# Minibinder variants against ribosomal protein uS4

Target, small ribosomal subunit protein uS4 from Desulfosudis oleivorans: MGRYRESVCRLCRRENLKLFLKGDRCFSDKCAFDRRGYPPGEHGQLRPKFSGYGIQLREKQKVKRMYGLSEGQFRRVFAEADRRKGITGSTLLVLLESRLDNAVYRLGFVNSRTQGRQLIRHNHFLVNGKNVDIPSYVLSPGDVIEVREKSRNMQVIDESLAAVERRGVPQWLSLEKENKRGVVKNLPVREDITIPIQEQLIVELYSK

Starting binder, 70 residues: GRREILRKIRIVRDIYEDIVEVLDRILLELLYRAMYLGDKEAGELFEKLLIVLFAVTRIERRTIRAIRRQ

Folding the sequences together gives this model.
Amino acid sequence: MGRYRESVCRLCRRENLKLFLKGDRCFSDKCAFDRRGYPPGEHGQLRPKFSGYGIQLREKQKVKRMYGLSEGQFRRVFAEADRRKGITGSTLLVLLESRLDNAVYRLGFVNSRTQGRQLIRHNHFLVNGKNVDIPSYVLSPGDVIEVREKSRNMQVIDESLAAVERRGVPQWLSLEKENKRGVVKNLPVREDITIPIQEQLIVELYSK
Amino acid sequence: GRREILRKIRIVRDIYEDIVEVLDRILLELLYRAMYLGDKEAGELFEKLLIVLFAVTRIERRTIRAIRRQ
């Protein structure tokens, strides 16, 4: 029903790549992108200066939707990435990947980053033994993420963990499935984000 | 005081971010129609709406600057 919203699969077609926005459904036969891919036109019905801006906007929206963030949330991560020394685009992606809401999704505790944010806000997770209800909490190496004892029997978490073998757990995280516990082994690096993203386009968009 | 100034700035930023959220979604759909479907009307509207977004961005900057001068 609502979970099978065609608009999400339509976004994958616009970007001509699989964005995995529907969690487990992106691995199934029901993903519309696997059946139809449309390459983007160069300029279409736009003058060149506007099509250039359109391409930048598309890249921002792709990454925002990938991580499930609002404009305000995304602007704040970008501002922090821009403030830090180093390559702003790579730093942006590493910061997005390092968020608690993304990590609980990557560990398999939730089926989507949006669900992850909900459960984090409702105090279902601990970081280093302490209750953390901030989805934007940026993780560090050695951090331990646990499902709270009173929450360990939640059906939604059990269902997500049952499916985690299909999605896989990225190398920067370690999952102890039996203990519903995850450990941050190292910070993610840009190379851990394998979906094609031209992050420099986003940097250029926010420079205007 | 300073706390009041920061609260006003937050309100302005929140409004701007809500506007951008809506405009980005509309712009993305118009972009798709203009680039993939050959829709001239969508292309014209995209360009006009992008100009509006630029104006809103300038208004946000000016408003925050004015609040800080208080």

The site comprised a target helix running through Phe50, Tyr53, Gly54 and Lys64, the preceding loop around Gln45, and a helical patch spanning Glu71 to Arg76. Both binder helices contacted it. All structures and binding changes were computed by prediction, not measured in the lab.

## The connecting loop and the central helices

Trial 1 changed glycine 38 to tyrosine in the binder's loop, where glycine had grazed target Gln45. The variant was predicted to bind slightly more tightly than the start and became the current lead. Tyr38 rested against target Gly44, probably adding a little contact surface.

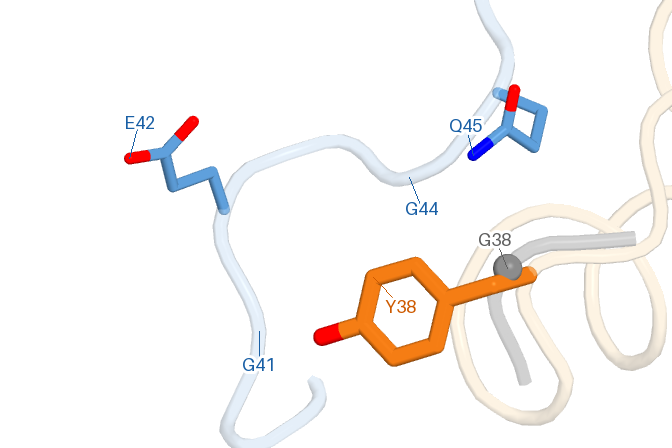
Glycine 38 to tyrosine, with the old residue gray, the new one orange, and target Gly41, Glu42, Gly44 and Gln45 blue. These views use one predicted model apiece and draw its polar contacts as dashes; some don't hold up in repeat predictions, and the text doesn't count them.

Trial 2 changed glutamate 21 to arginine in helix 1 and glutamate 60 to tryptophan in helix 2. Glu21 had paired with target Lys64 and hydrogen-bonded to the backbone of target Glu71, while Glu60 had paired with target Arg75. The predicted effect on binding was strongly unfavorable. No reliable placement emerged, though an arginine facing Lys64 may have been repelled.

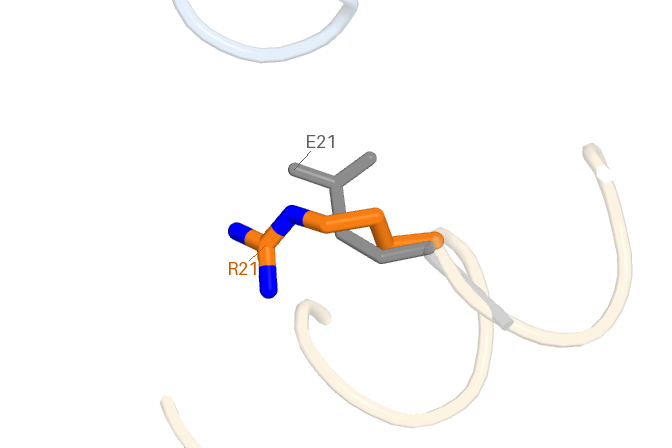
Glutamate 21 to arginine, with the old binder overlaid on the new pose.

Trial 3 changed arginine 25 to asparagine and leucine 31 to phenylalanine in helix 1. Arg25 had lacked a steady partner, and Leu31 had touched target Gly54. Predicted recognition of the target was better, and this variant became the current lead. The binder shifted, Asn25 hydrogen-bonded to target Gln61, and Phe31 met target Leu46, Ser51, Gly54 and Ile55. The ring plausibly filled space over the glycine, although neither substitution was tested alone.

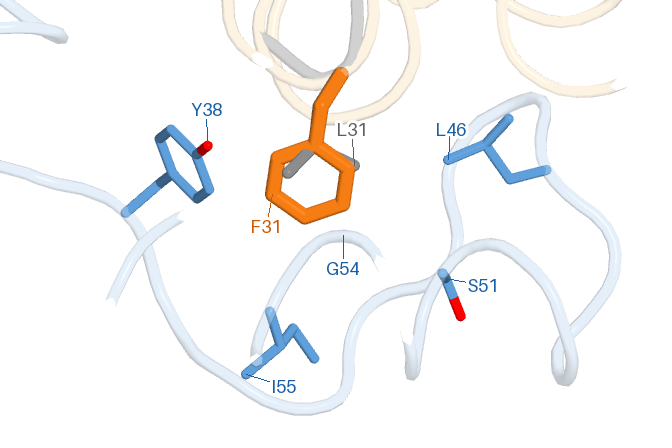
Leucine 31 to phenylalanine, overlaid near target Tyr38, Leu46, Ser51, Gly54 and Ile55.

## The acidic residues and the loop's flanks

Trial 4 changed glutamate 17 to aspartate, leucine 28 to glutamate and tyrosine 36 to glutamate, all in helix 1. Glu17 had touched target Gly72, Leu28 had lain against target Arg58 and Gln61, and Tyr36 had grazed target Tyr38. With the current lead as baseline, predicted affinity fell sharply. In a shifted pose, Asp17 and Glu28 paired with target Arg76 and Arg65, respectively, so new salt bridges were apparently not enough.

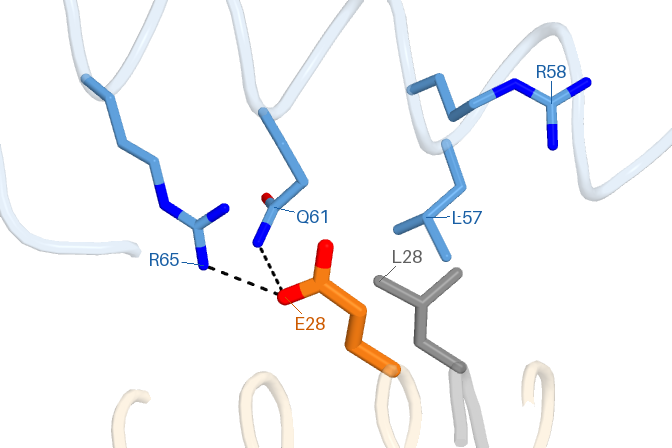
Leucine 28 to glutamate, with target Leu57, Arg58, Gln61 and Arg65.

Trial 5 combined glutamate 17 to aspartate with tyrosine 38 to glycine, replacing residues that had touched target Gly72 and Gln45. Carrying both, the modelled complex appeared about as stable as the current lead's, and neither was kept. The binder moved and Asp17 paired with target Arg75, perhaps offsetting its closeness to target Glu71.

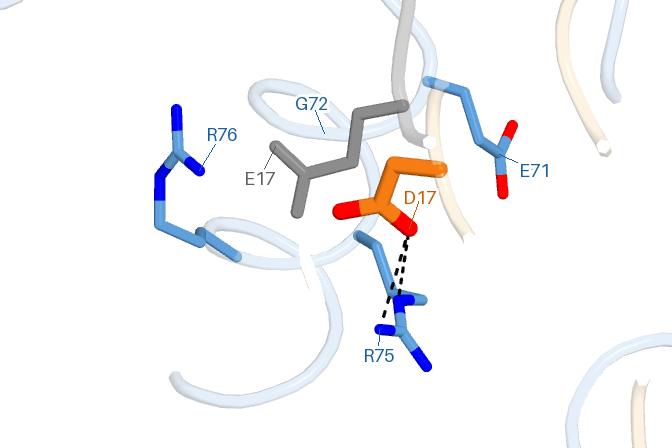
Glutamate 17 to aspartate, with target Glu71, Gly72, Arg75 and Arg76.

Trial 6 changed lysine 40 to glutamine, at a helix 2 position with no lasting target contact. Following this substitution, the predicted complex was far less stable. The binder could not be placed reliably, and the contacts did not explain why.

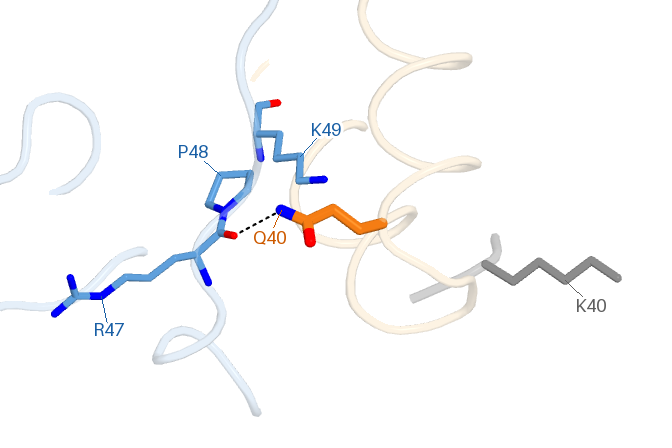
Lysine 40 to glutamine, overlaid near target Arg47, Pro48 and Lys49.

Trial 7 changed valine 20 to asparagine, lysine 40 to tryptophan and glutamate 47 to isoleucine. Val20 had touched target Glu71, and Lys40 had been free. Glu47, in helix 2, had contacted target Leu46 and Phe50 and held target Arg47 by both side chain and backbone. The prediction flagged this variant as probably much looser than the current lead. Its pose was uncertain, and losing the polar links to Arg47 was one possible cause.

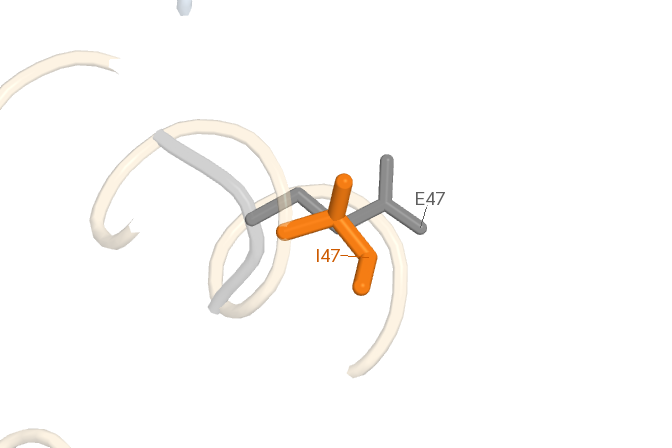
Glutamate 47 to isoleucine, with the old binder overlaid on the new pose.

Trial 8 changed aspartate 24 to tyrosine and the unpartnered lysine 40 to threonine. Asp24, in helix 1, had touched target Leu57 and paired with target Lys60, close to target Glu71. The computed effect on binding was very unfavorable. No dependable pose resulted. Tyrosine could not supply that salt bridge, but either substitution may have been responsible.

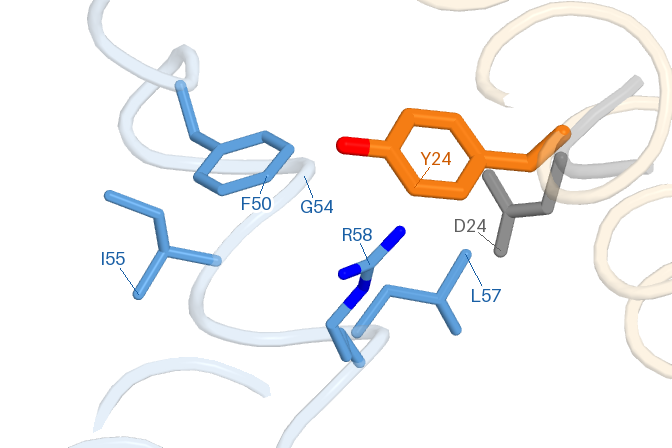
Aspartate 24 to tyrosine, overlaid near target Phe50, Gly54, Ile55, Leu57 and Arg58.

Trial 9 changed leucine 27 to isoleucine and tyrosine 36 to histidine, helix 1 residues that had only brushed target Leu57 and Tyr38. Predicted recognition was far poorer, with no trustworthy placement. Isoleucine suits helices less well than leucine, but such light contacts did not explain the loss.

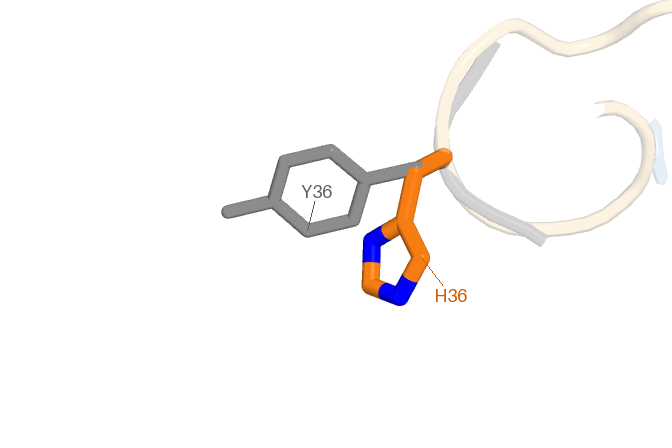
Tyrosine 36 to histidine, with the old binder overlaid on the new pose.

Trial 10 tested glutamate 17 to aspartate alone, shortening the side chain that had touched target Gly72. Relative to the current lead, it greatly lowered predicted affinity and left the pose unresolved. Shorter reach seemed an incomplete explanation, since trial 5 had tolerated it.

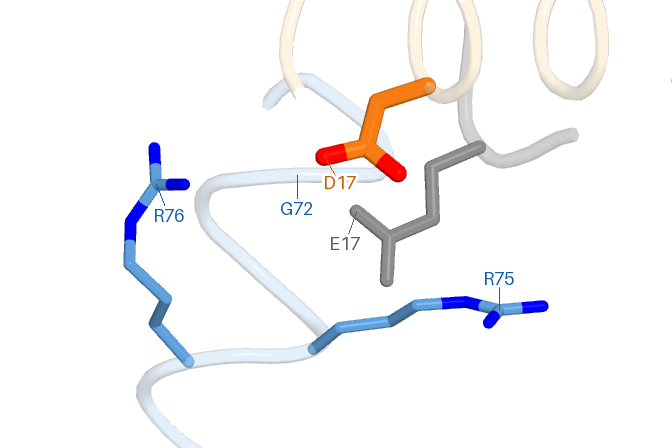
Glutamate 17 to aspartate, with target Gly72, Arg75 and Arg76.

Trial 11 tested tyrosine 38 to glycine alone, removing the ring beside target Gln45. Carrying glycine, the modelled complex appeared about as stable, and the current lead kept its tyrosine. Gly38 skimmed target His43 and Gln45, and the shifted binder lost the bond from Asn25 to target Gln61. Neither the ring nor that bond seemed essential here.

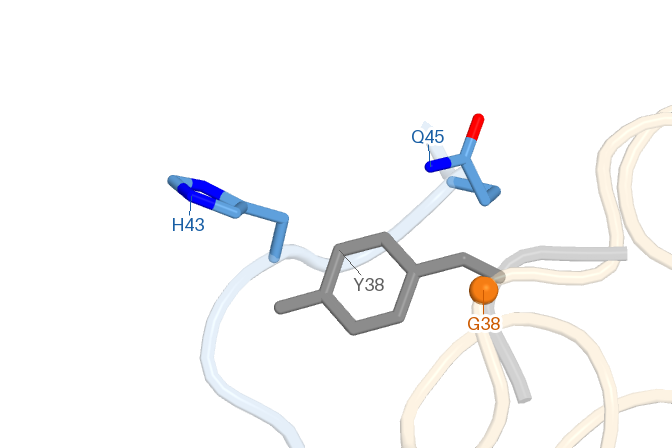
Tyrosine 38 to glycine, overlaid near target His43 and Gln45.

Trial 12 changed arginine 10 to glutamine and glutamate 21 to serine in helix 1. Arg10 had sat near the like-charged target Arg76, and Glu21 had held target Lys64 and the Glu71 backbone. Afterward, the predicted complex was less stable. Gln10 and Ser21 only grazed target Arg76 and Glu71, and the shifted binder also lost its salt bridge to target Arg47. Losing Glu21's contacts probably outweighed any relief of repulsion.

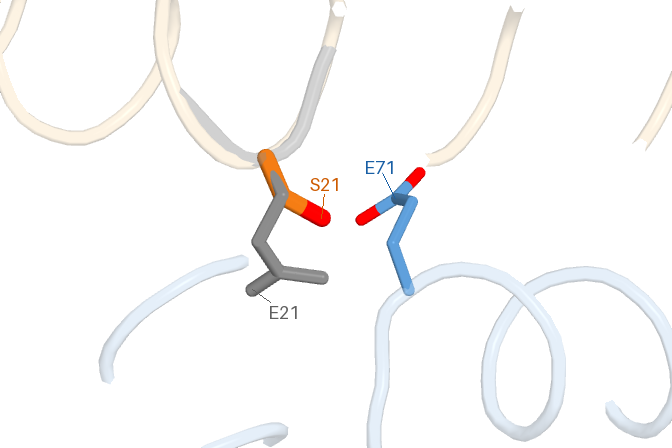
Glutamate 21 to serine, overlaid near target Glu71.

## Helix 2 and the adjoining face of helix 1

Trial 13 tested glutamate 60 to tryptophan alone. In the current lead, Glu60 had no regular partner. The prediction marked the variant as probably far looser. No reliable pose emerged, and the contacts offered no explanation.

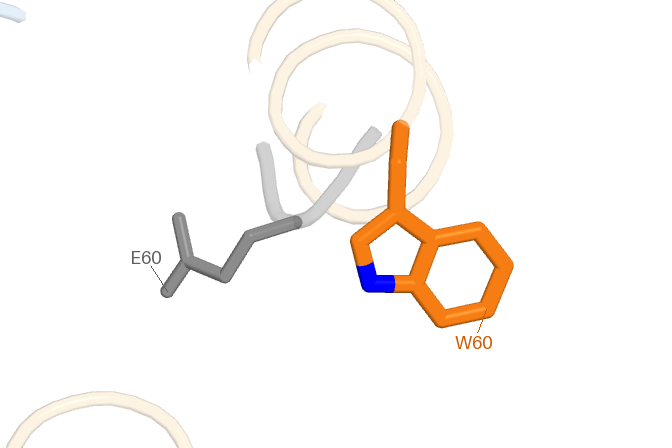
Glutamate 60 to tryptophan, with the old binder overlaid on the new pose.

Trial 14 changed tyrosine 32 to serine, removing a ring that had touched target Cys31, and the free lysine 40 to glutamate. The predicted effect on binding was roughly null, so neither was kept. In a shifted pose, Ser32 had no steady contact, while Glu40 paired with target Arg36. That bridge may have supplied compensation that the other replacements of Lys40 lacked.

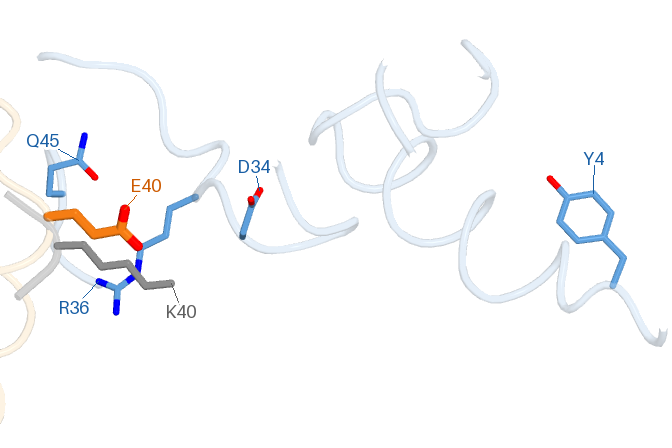
Lysine 40 to glutamate, with target Tyr4, Asp34, Arg36 and Gln45.

Trial 15 changed asparagine 25 to aspartate, methionine 35 to glutamine and tyrosine 36 to glutamate. Asn25 had bonded to target Gln61, Met35 had rested on target Leu46 and Ser51, and Tyr36 had brushed target Tyr38. Computed recognition was much poorer, and placement was uncertain. Making this end of helix 1 more polar may have weakened its packing.

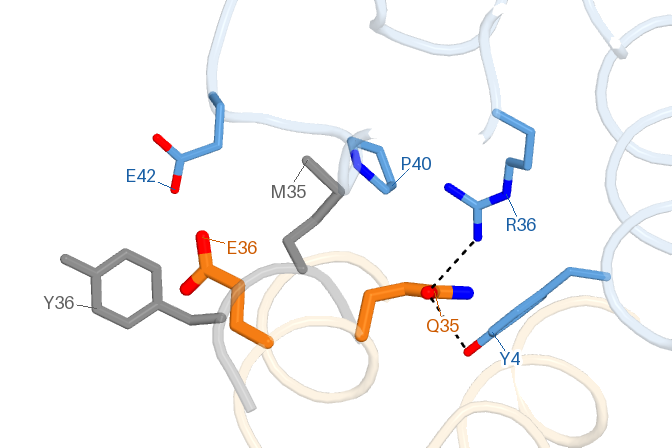
Methionine 35 to glutamine and tyrosine 36 to glutamate, overlaid near target Tyr4, Arg36, Pro40 and Glu42.

Trial 16 changed arginine 13 to aspartate, leucine 53 to lysine and glutamate 60 to tryptophan. Leu53 had grazed target Tyr53, and the other two had lacked steady partners. Together they slightly raised predicted affinity over baseline, and the variant became the current lead. The pose shifted, Lys53 hydrogen-bonded to target Tyr53, and Trp60 lay against target Arg75. Asp13 made no lasting contact but may have suited the positively charged site. Given trial 13, tryptophan apparently depended on one or both companions.

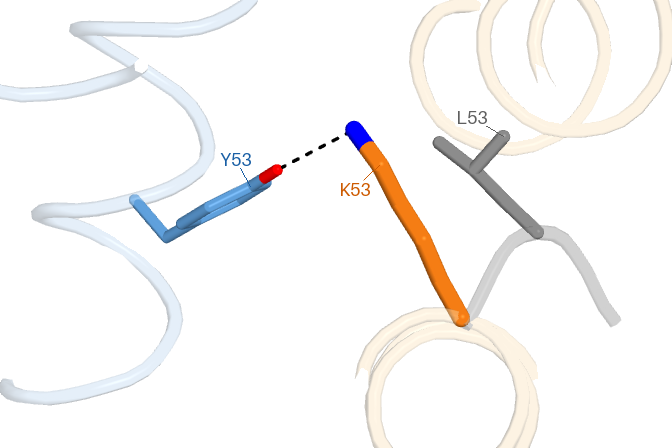
Binder leucine 53 to lysine, with target Tyr53.

Trial 17 changed glutamate 21 to tyrosine, glycine 43 to isoleucine and phenylalanine 54 to leucine. Glu21 had engaged target Lys64, Ser70 and Glu71, Gly43 had skimmed target Gln45 and Leu46, and Phe54 had met target Tyr53. Following these substitutions, the modelled complex was less stable. Tyr21 found no steady partner, and Leu54 only brushed target Tyr53 and Lys208. Ile43 pressed against the target loop, but binder Ala34 lost its backbone bond to target Gln45. The lost contacts probably outweighed the added packing.

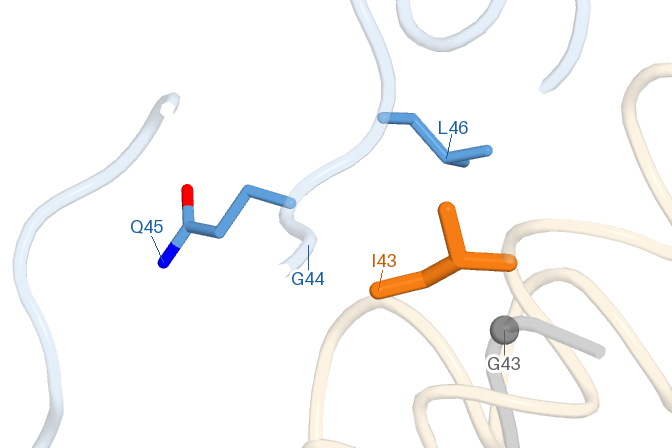
Glycine 43 to isoleucine, with target Gly44, Gln45 and Leu46.

Trial 18 changed glutamate 17 to aspartate and leucine 28 to glutamate. Glu17 had paired with target Arg75 and Arg76, and Leu28 had touched target Phe20, Arg58 and Gln61. Afterward, the predicted complex was about equally stable, and the current lead stood. Asp17 kept the Arg75 bridge, while Glu28 bonded to target Gln61 and paired with target Arg65, plausibly an even trade.

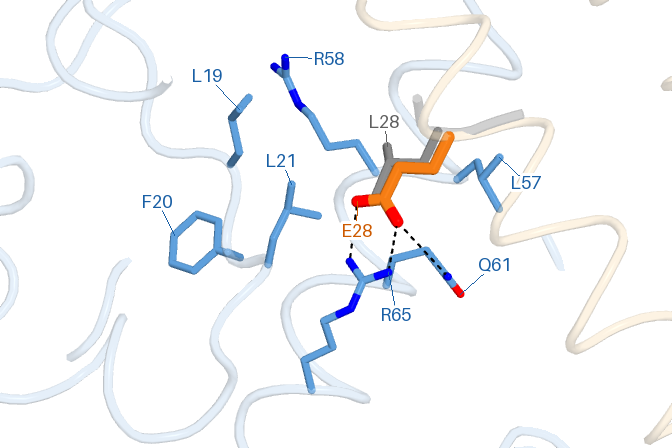
Leucine 28 to glutamate, with target residues including Phe20, Arg58, Gln61 and Arg65.

## The whole interface

The best design overall came from trial 16: GRREILRKIRIVDDIYEDIVEVLDNILLELFYRAMYLYDKEAGELFEKLLIVKFAVTRIWRRTIRAIRRQ

It was predicted to bind far better than the start and carried six new residues: Asp13, Asn25, Phe31, Tyr38, Lys53 and Trp60.

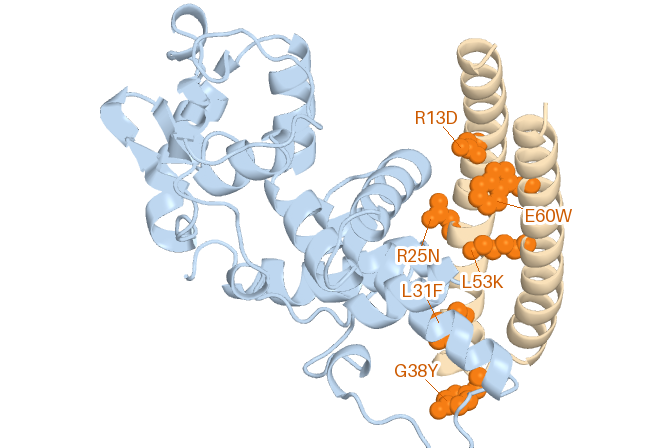
The final complex, with the target pale blue, the binder pale orange and side chains that differ from the start as orange spheres.

The predictions favored acidic binder residues facing the target's positive charges: Glu17 at Arg75 and Arg76, Glu21 at Lys64, Asp24 at Lys60, and Glu47 at Arg47. They also favored hydrophobic packing, with binder Phe31 over target Gly54, and binder Met35, Phe46, Leu50 and Phe54 covering target Leu46, Phe50 and Tyr53. Hydrogen-bonding side chains at binder positions 25 and 53 and rings at 31 and 60 were favored as parts of combinations.

The predictions argued against replacing binder Glu21 or Tyr36, although neither was changed alone. They also disfavored aspartate at 17, glutamine at 40 and tryptophan at 60 as single substitutions, with tolerance at those positions appearing to depend on the rest of the binder.